The target is a PqqD family protein from Streptomycetaceae: MLTVAPGVHHAHVGGQTAILNVGTGRWVMLDPAASRIWQAIVLRGGVEGLAEEIAIPSGADTAAVHRAIGAAVNGMVDRGLLTDPGALRVRRPWRRKGGGR

The starting nanobody, numbered sequentially rather than by an antibody scheme, was: QVQLVESGGGLVQAGGSLRLSCAASGRTSSTEAMGWFRQAQGKEREFVATILFIGGITYYTNSVKGRFTISRDDATNTVYLQMNSLKPEDTAIYYCAAQEEDYISGKGGSPSLDYWGQGTQVTVSS

Here is the predicted structure of the unmutated complex.
Amino acid sequence: MLTVAPGVHHAHVGGQTAILNVGTGRWVMLDPAASRIWQAIVLRGGVEGLAEEIAIPSGADTAAVHRAIGAAVNGMVDRGLLTDPGALRVRRPWRRKGGGR
Amino acid sequence: QVQLVESGGGLVQAGGSLRLSCAASGRTSSTEAMGWFRQAQGKEREFVATILFIGGITYYTNSVKGRFTISRDDATNTVYLQMNSLKPEDTAIYYCAAQEEDYISGKGGSPSLDYWGQGTQVTVSS
């Protein structure tokens, strides 16, 4: 499941979400749609069902919303904001004890 | 492009204070945050402090909380690091960094650029 990475902090400013990764010292701003995706991950551990929740009330194309969610999540992972066990390459486990991803 | 010039470093005894300045010039309209990093000899560069321009939100690494303060003068595009109660372990080259706007949306975005100063030495003697 998706979880917030260590050393990541967020704040709400001007109706937007700003996220700081202290490891890199970088901020990223989320637009309202990306902020909704971030909140779903923080509160629910993922984005399951979110595309339908967004698309059905607005009449939007659900497949397009799925792709948009995927792009936003990839952007969050690429910036080190999220940990996704399925997106991380696990080293061969026969030699690993504790730690390391 | 953005150019950063640090100043205010030097030699100080433990318990003393220094104020670092970082003046930003050039195309600064897309700069959304500035911060300070430091690198002690033989160590990796580490985050020290940052200020997000929208909202004035600050963040500090734990080892400097309560001793260091980052602030910004909007009129001069200058960010300061006030360093109080300095310790020998604060000895390092201090780098100013500026970050262009970085944004996540479902519509995509452009790569953002970071800019770094050349650094200013801070040496704290015991």

Every structure and binding outcome described here was computed, not measured.

The first variant combined A33Y, S105K and G106K and scored far below the starting baseline. The binder's Ala33, in CDR1, had rested against the target's Trp27, while Ser105 and Gly106 in CDR3 lay by the target's Asp31. Lysines might seem suited to that acidic neighbor, but all three mutations added bulk, and no reliable complex was predicted.

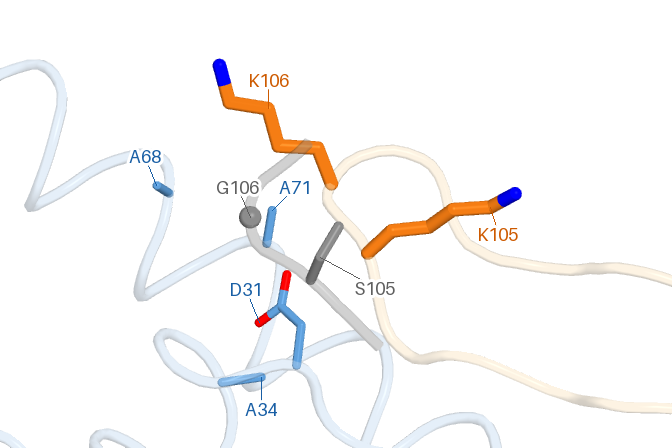
G106K and S105K near the target's Asp31, Ala34 and Ala68, with old side chains gray, new ones orange and target residues blue. Each close-up shows one of several predicted models, with close polar atoms joined by dashes; the text follows the consensus of the predictions, so the two can differ.

E32P, T50I and S105M together were predicted to be strongly deleterious. Thr50 in CDR2 had touched the target's Leu20 and hydrogen-bonded to its Trp27, a bond an isoleucine side chain cannot make. CDR1's Glu32 had been peripheral, and methionine lengthened the side chain beside the target's Asp31. With no dependable pose, the cause remained uncertain.

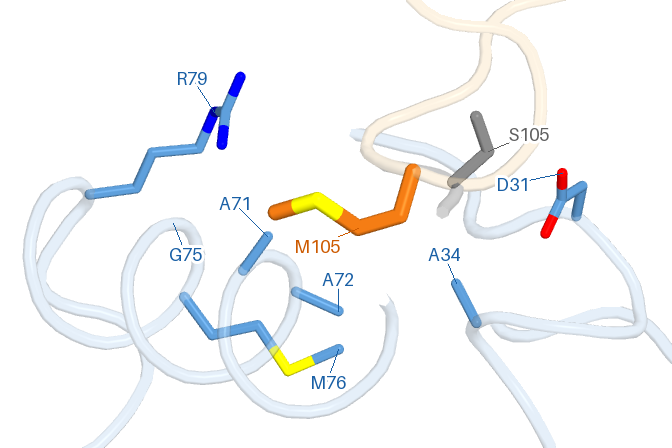
S105M near the target's Asp31, Ala34 and Ala72.

With D102R and D114L in CDR3, predicted affinity was lower. Both aspartates had formed salt bridges with the target's Arg26, and Asp102 also with its Arg79. Arg102 only grazed the target's Met29, while Leu114 touched Arg26 without pairing with its charge. The binder shifted, and its residues 102 and 104 lost their backbone hydrogen bonds to the target. Trading acids for a positive and a neutral residue probably suited this basic patch poorly.

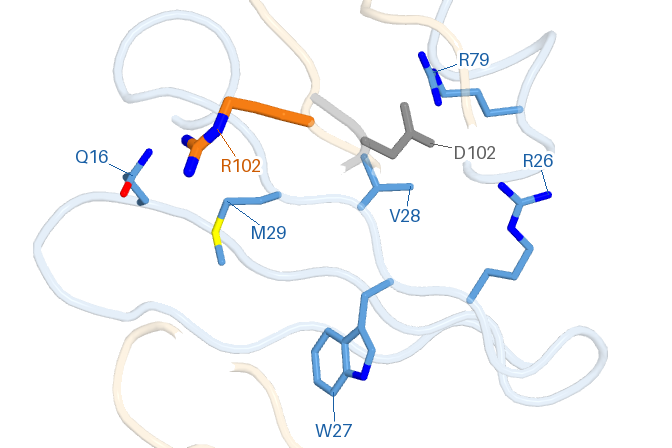
D102R with the target's Arg26, Met29 and Arg79.

The pair L52V and S105R scored far below the baseline. Valine shortened CDR2's Leu52, which had leaned on the target's Trp27, and arginine put another long side chain by the target's Asp31. The model found no convincing arrangement, so either could have been responsible.

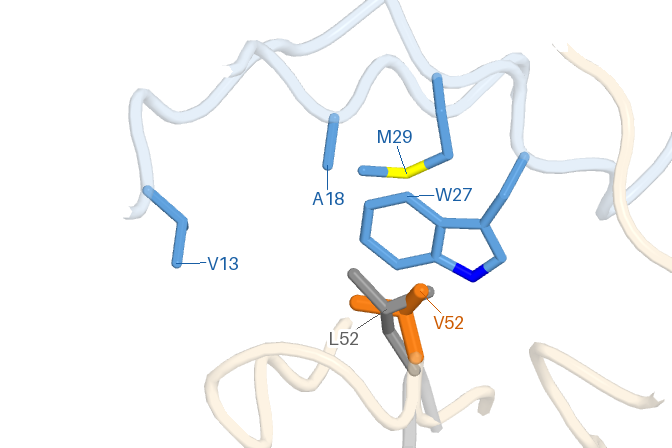
L52V near the target's Trp27 and Met29.

Predicted affinity was also much lower with L52Q and Y103P. Glutamine made a hydrophobic partner of the target's Trp27 polar. Proline removed the CDR3 ring that had lain against the target's Met29 and Asp31, and may have distorted the backbone between the binder's hydrogen-bonding Asp102 and Ile104. No trustworthy pose was available to check this.

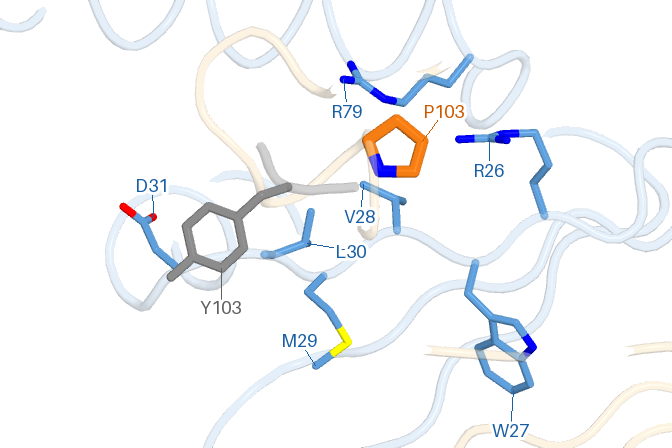
Y103P, laid onto the earlier design's pose, near the target's Met29 and Asp31.

Three CDR2 mutations, I51S, L52I and Y59F, were predicted to be highly deleterious. Ile51 had hardly reached the target's Trp27, though it may support the nanobody's fold. Isoleucine changed the branching at position 52, and phenylalanine removed the hydroxyl available for Tyr59's hydrogen bond to the target's His9. The binding mode became uncertain, leaving their separate effects unknown.

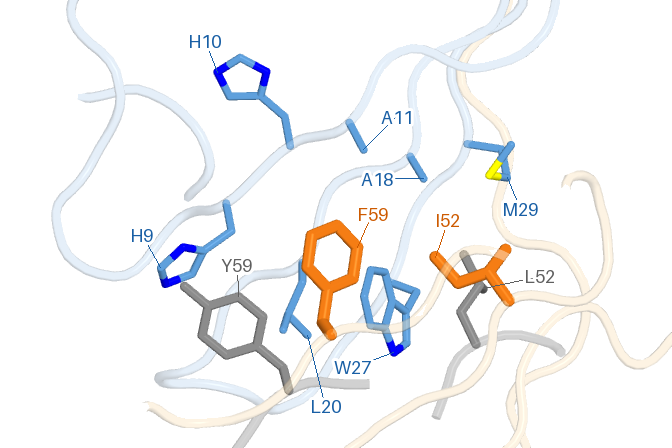
Y59F and L52I with the target's His9, Leu20 and Trp27.

A variant carrying I57V, Y103S and D114P scored far below the baseline and could not be placed reliably. Each mutation took something away: part of the CDR2 side chain touching the target's Val13 and Trp27, the ring against its Met29, and a charge paired with its Arg26.

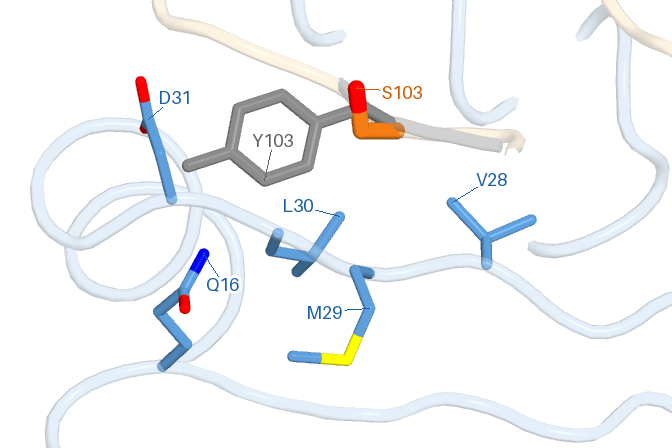
Y103S near the target's Met29 and Asp31.

T31I, I57L and S112P scored above the baseline, and all were carried forward. CDR1 position 31 made no lasting contact before or after, and Leu57 retained isoleucine's contacts with the target's Val13 and Trp27. In CDR3, Ser112 had hydrogen-bonded to the target's Arg26; Pro112 did so through its backbone and also rested against it. The binder's Gly109 and Pro111 newly engaged the target's Arg79. Proline may have steadied the loop, although its effect was not isolated.

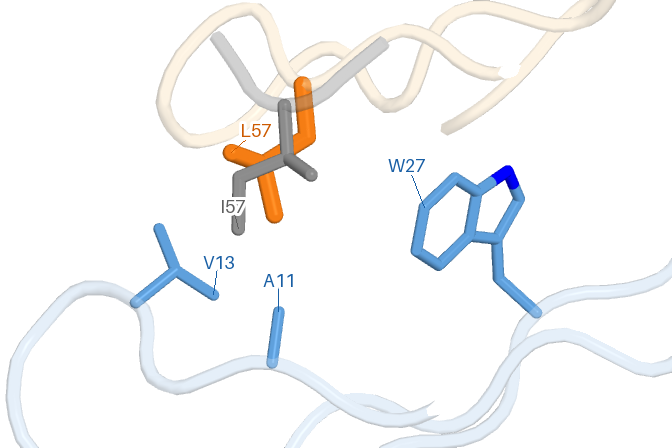
I57L with the target's Ala11, Val13 and Trp27.

Adding I51R and G109A was predicted to be neutral, and neither was kept. Arg51, like isoleucine, only brushed the target's Trp27. Ala109 preserved glycine's hydrogen bond to the target's Arg79, which required only the backbone. The binder's Ile104 lost contact with the target's Ala34 at no evident cost.

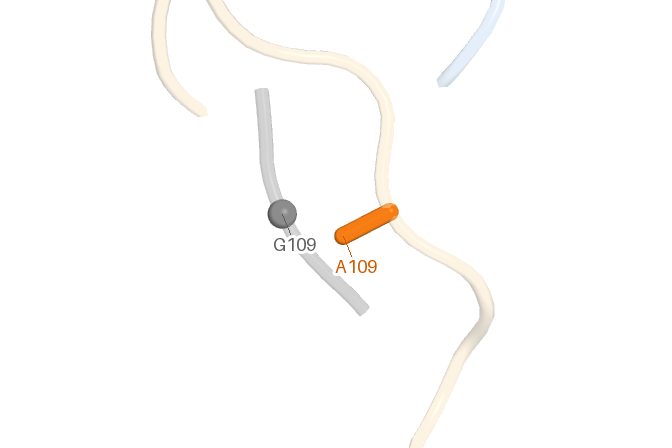
G109A, with no target residue close enough to be drawn.

Predicted affinity was higher with E32D and S105P, which joined the baseline. Neither acid at position 32 held a steady contact. Ser105 had by then only skimmed the target's Asp31, whereas Pro105 sat against it. The backbone hydrogen bond to the target's Arg79 moved from the binder's Gly109 to Tyr103, which gave up a bond to the target's Gln16, and the binder's Ile54 reached the target's Met29. A compact, rigid residue plausibly helped shape CDR3.

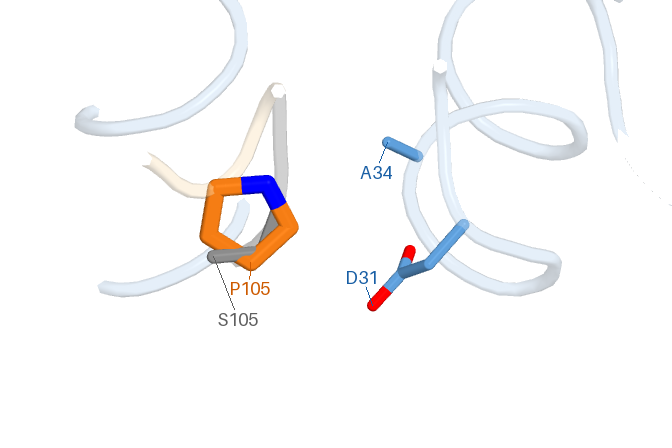
S105P beside the target's Asp31 and Ala34.

The combination of A33N, Y103F and P105R scored below this baseline. Asn33 still touched the target's Trp27, and Arg105 its Asp31, though without a salt bridge. Phe103 contacted the target's Gln16 and Met29 but lacked the backbone bond to Arg79. The binder's Ile54 also parted from Met29, and its Gln99 no longer lay against Trp27, suggesting a looser fit.

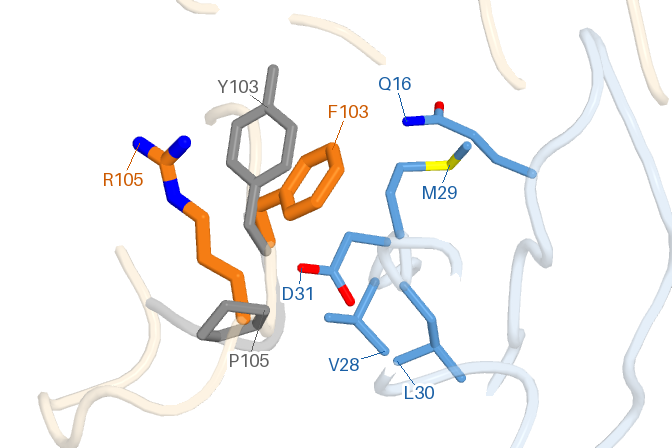
Y103F and P105R with the target's Gln16, Met29 and Asp31.

A33N with P105A was likewise predicted to be deleterious. Both positions kept their target partners, Trp27 and Asp31, yet the same contacts of the binder's Ile54, Gln99 and Tyr103 disappeared. Those losses therefore required neither Phe103 nor Arg105. A larger, polar residue at 33, the removal of proline, or both could explain them.

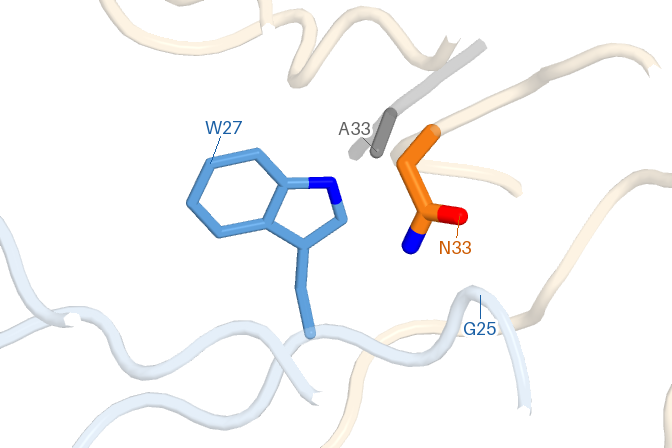
A33N near the target's Gly25 and Trp27.

I54L, Q99V and I104M gave much lower predicted affinity. In CDR2, Leu54 kept the target's Val13 but lost its Met29. Met104 reproduced isoleucine's contacts, filling the space between the target's strand and helix. The clearest change was at CDR3's Val99, which lost both glutamine's packing on the target's Trp27 and its hydrogen bond to that residue's backbone. This made Q99V the leading suspect, though it was not tested alone.

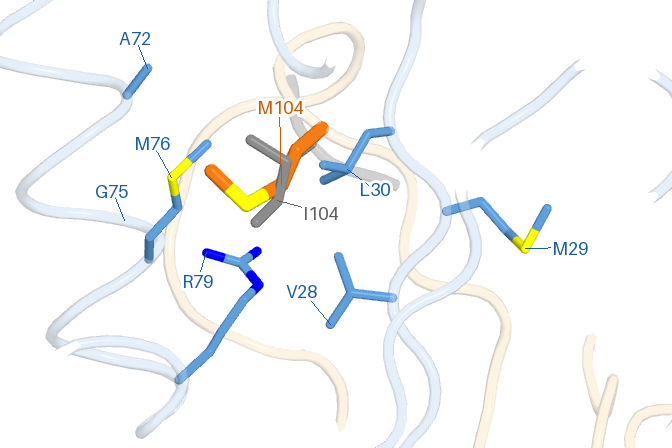
I104M among the target's Val28, Leu30, Ala72, Met76 and Arg79.

The adjacent CDR2 mutations I54G, G55L and G56D were predicted to be beneficial and entered the baseline together. Gly54 gave up isoleucine's contacts with the target's Val13 and Met29, and Leu55 took them over, where glycine had scarcely reached Val13. Position 56 still had no steady partner. The hydrophobic side chain had moved one place along the loop, perhaps reaching the same patch with less strain.

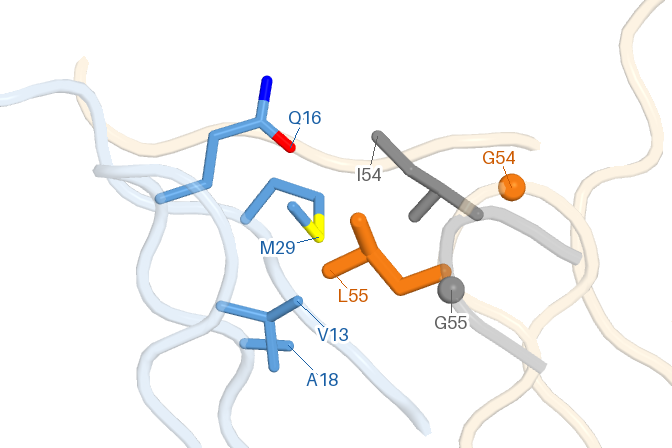
G55L and I54G with the target's Val13 and Met29.

T50S, L57I and D114A scored below the new baseline. Ser50 kept the hydrogen bond to the target's Trp27 but, lacking threonine's methyl group, lost its Leu20. Ile57 lost the contact leucine now made with the target's Ala11, and Ala114 gave up the salt bridge to its Arg26. New contacts from the binder's framework Phe47 and CDR3 Asp102 apparently did not compensate.

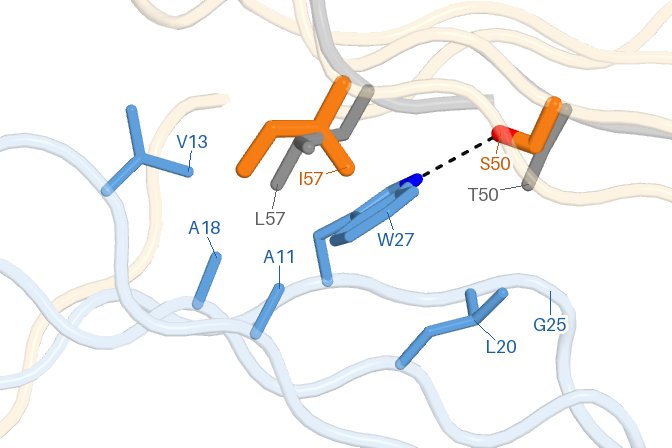
L57I and T50S with the target's Ala11, Leu20 and Trp27.

For L57I, P105S and L113I, predicted affinity was lower. Ile57 again missed the target's Ala11, while CDR3 position 113 remained marginal to its Arg26. Ser105 drew back from the target's Asp31, and the binder's Tyr103 lost its backbone bond to the target's Arg79. That bond had vanished with every replacement of Pro105, consistent with proline organizing the loop.

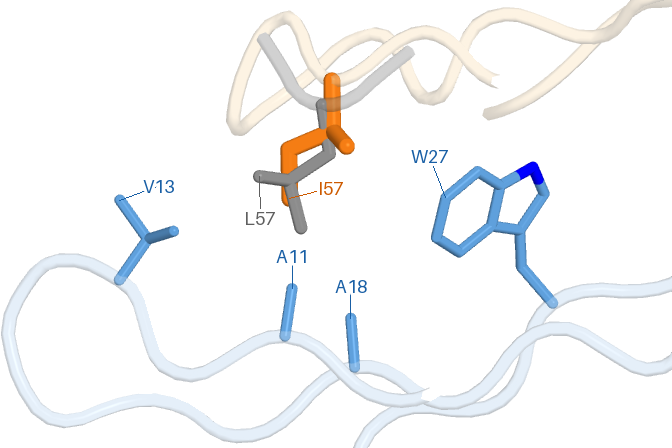
L57I near the target's Ala11 and Trp27.

The best design carried T31I, E32D, I54G, G55L, G56D, I57L, S105P and S112P. It scored far above the starting nanobody, with a confidently predicted interface: QVQLVESGGGLVQAGGSLRLSCAASGRTSSIDAMGWFRQAQGKEREFVATILFGLDLTYYTNSVKGRFTISRDDATNTVYLQMNSLKPEDTAIYYCAAQEEDYIPGKGGSPPLDYWGQGTQVTVSS

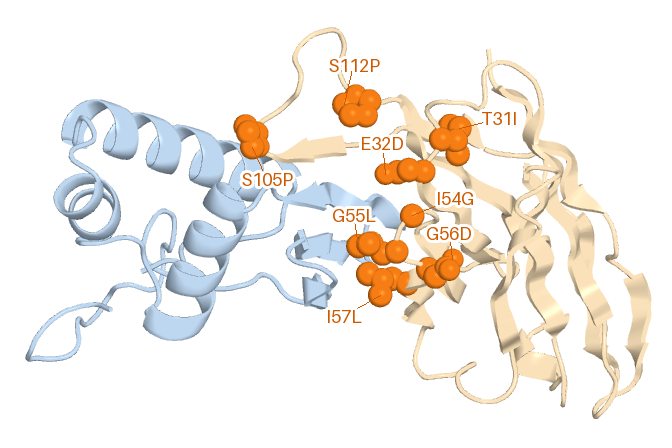
The whole final complex, with the target pale blue, the binder pale orange and side chains that differ from the start as orange spheres.

The predictions favor a binder that surrounds the target's Trp27 with a small Ala33, hydrophobic Leu52 and Leu57, and hydrogen-bonding Thr50 and Gln99. Leu55 covers the target's Val13 and Met29, Tyr59 bonds to its His9, and framework Phe37 and Phe47 meet its Gly25 and Val22.

In CDR3, they favor acids at 102 and 114 facing the target's Arg79 and Arg26, tyrosine at 103 over its Met29, and hydrophobic Ile104 between its strand and helix. The backbones of binder residues 102 and 104 pair with the target's Met29 and Asp31, and prolines at 105 and 112 may stabilize the loop.

The changes to avoid appear to be removing those acids or hydrogen-bonding side chains, enlarging Ala33, altering Leu52, shrinking Tyr103 and putting long side chains at 105. Because mutations always came in groups, each single-position preference remains an inference.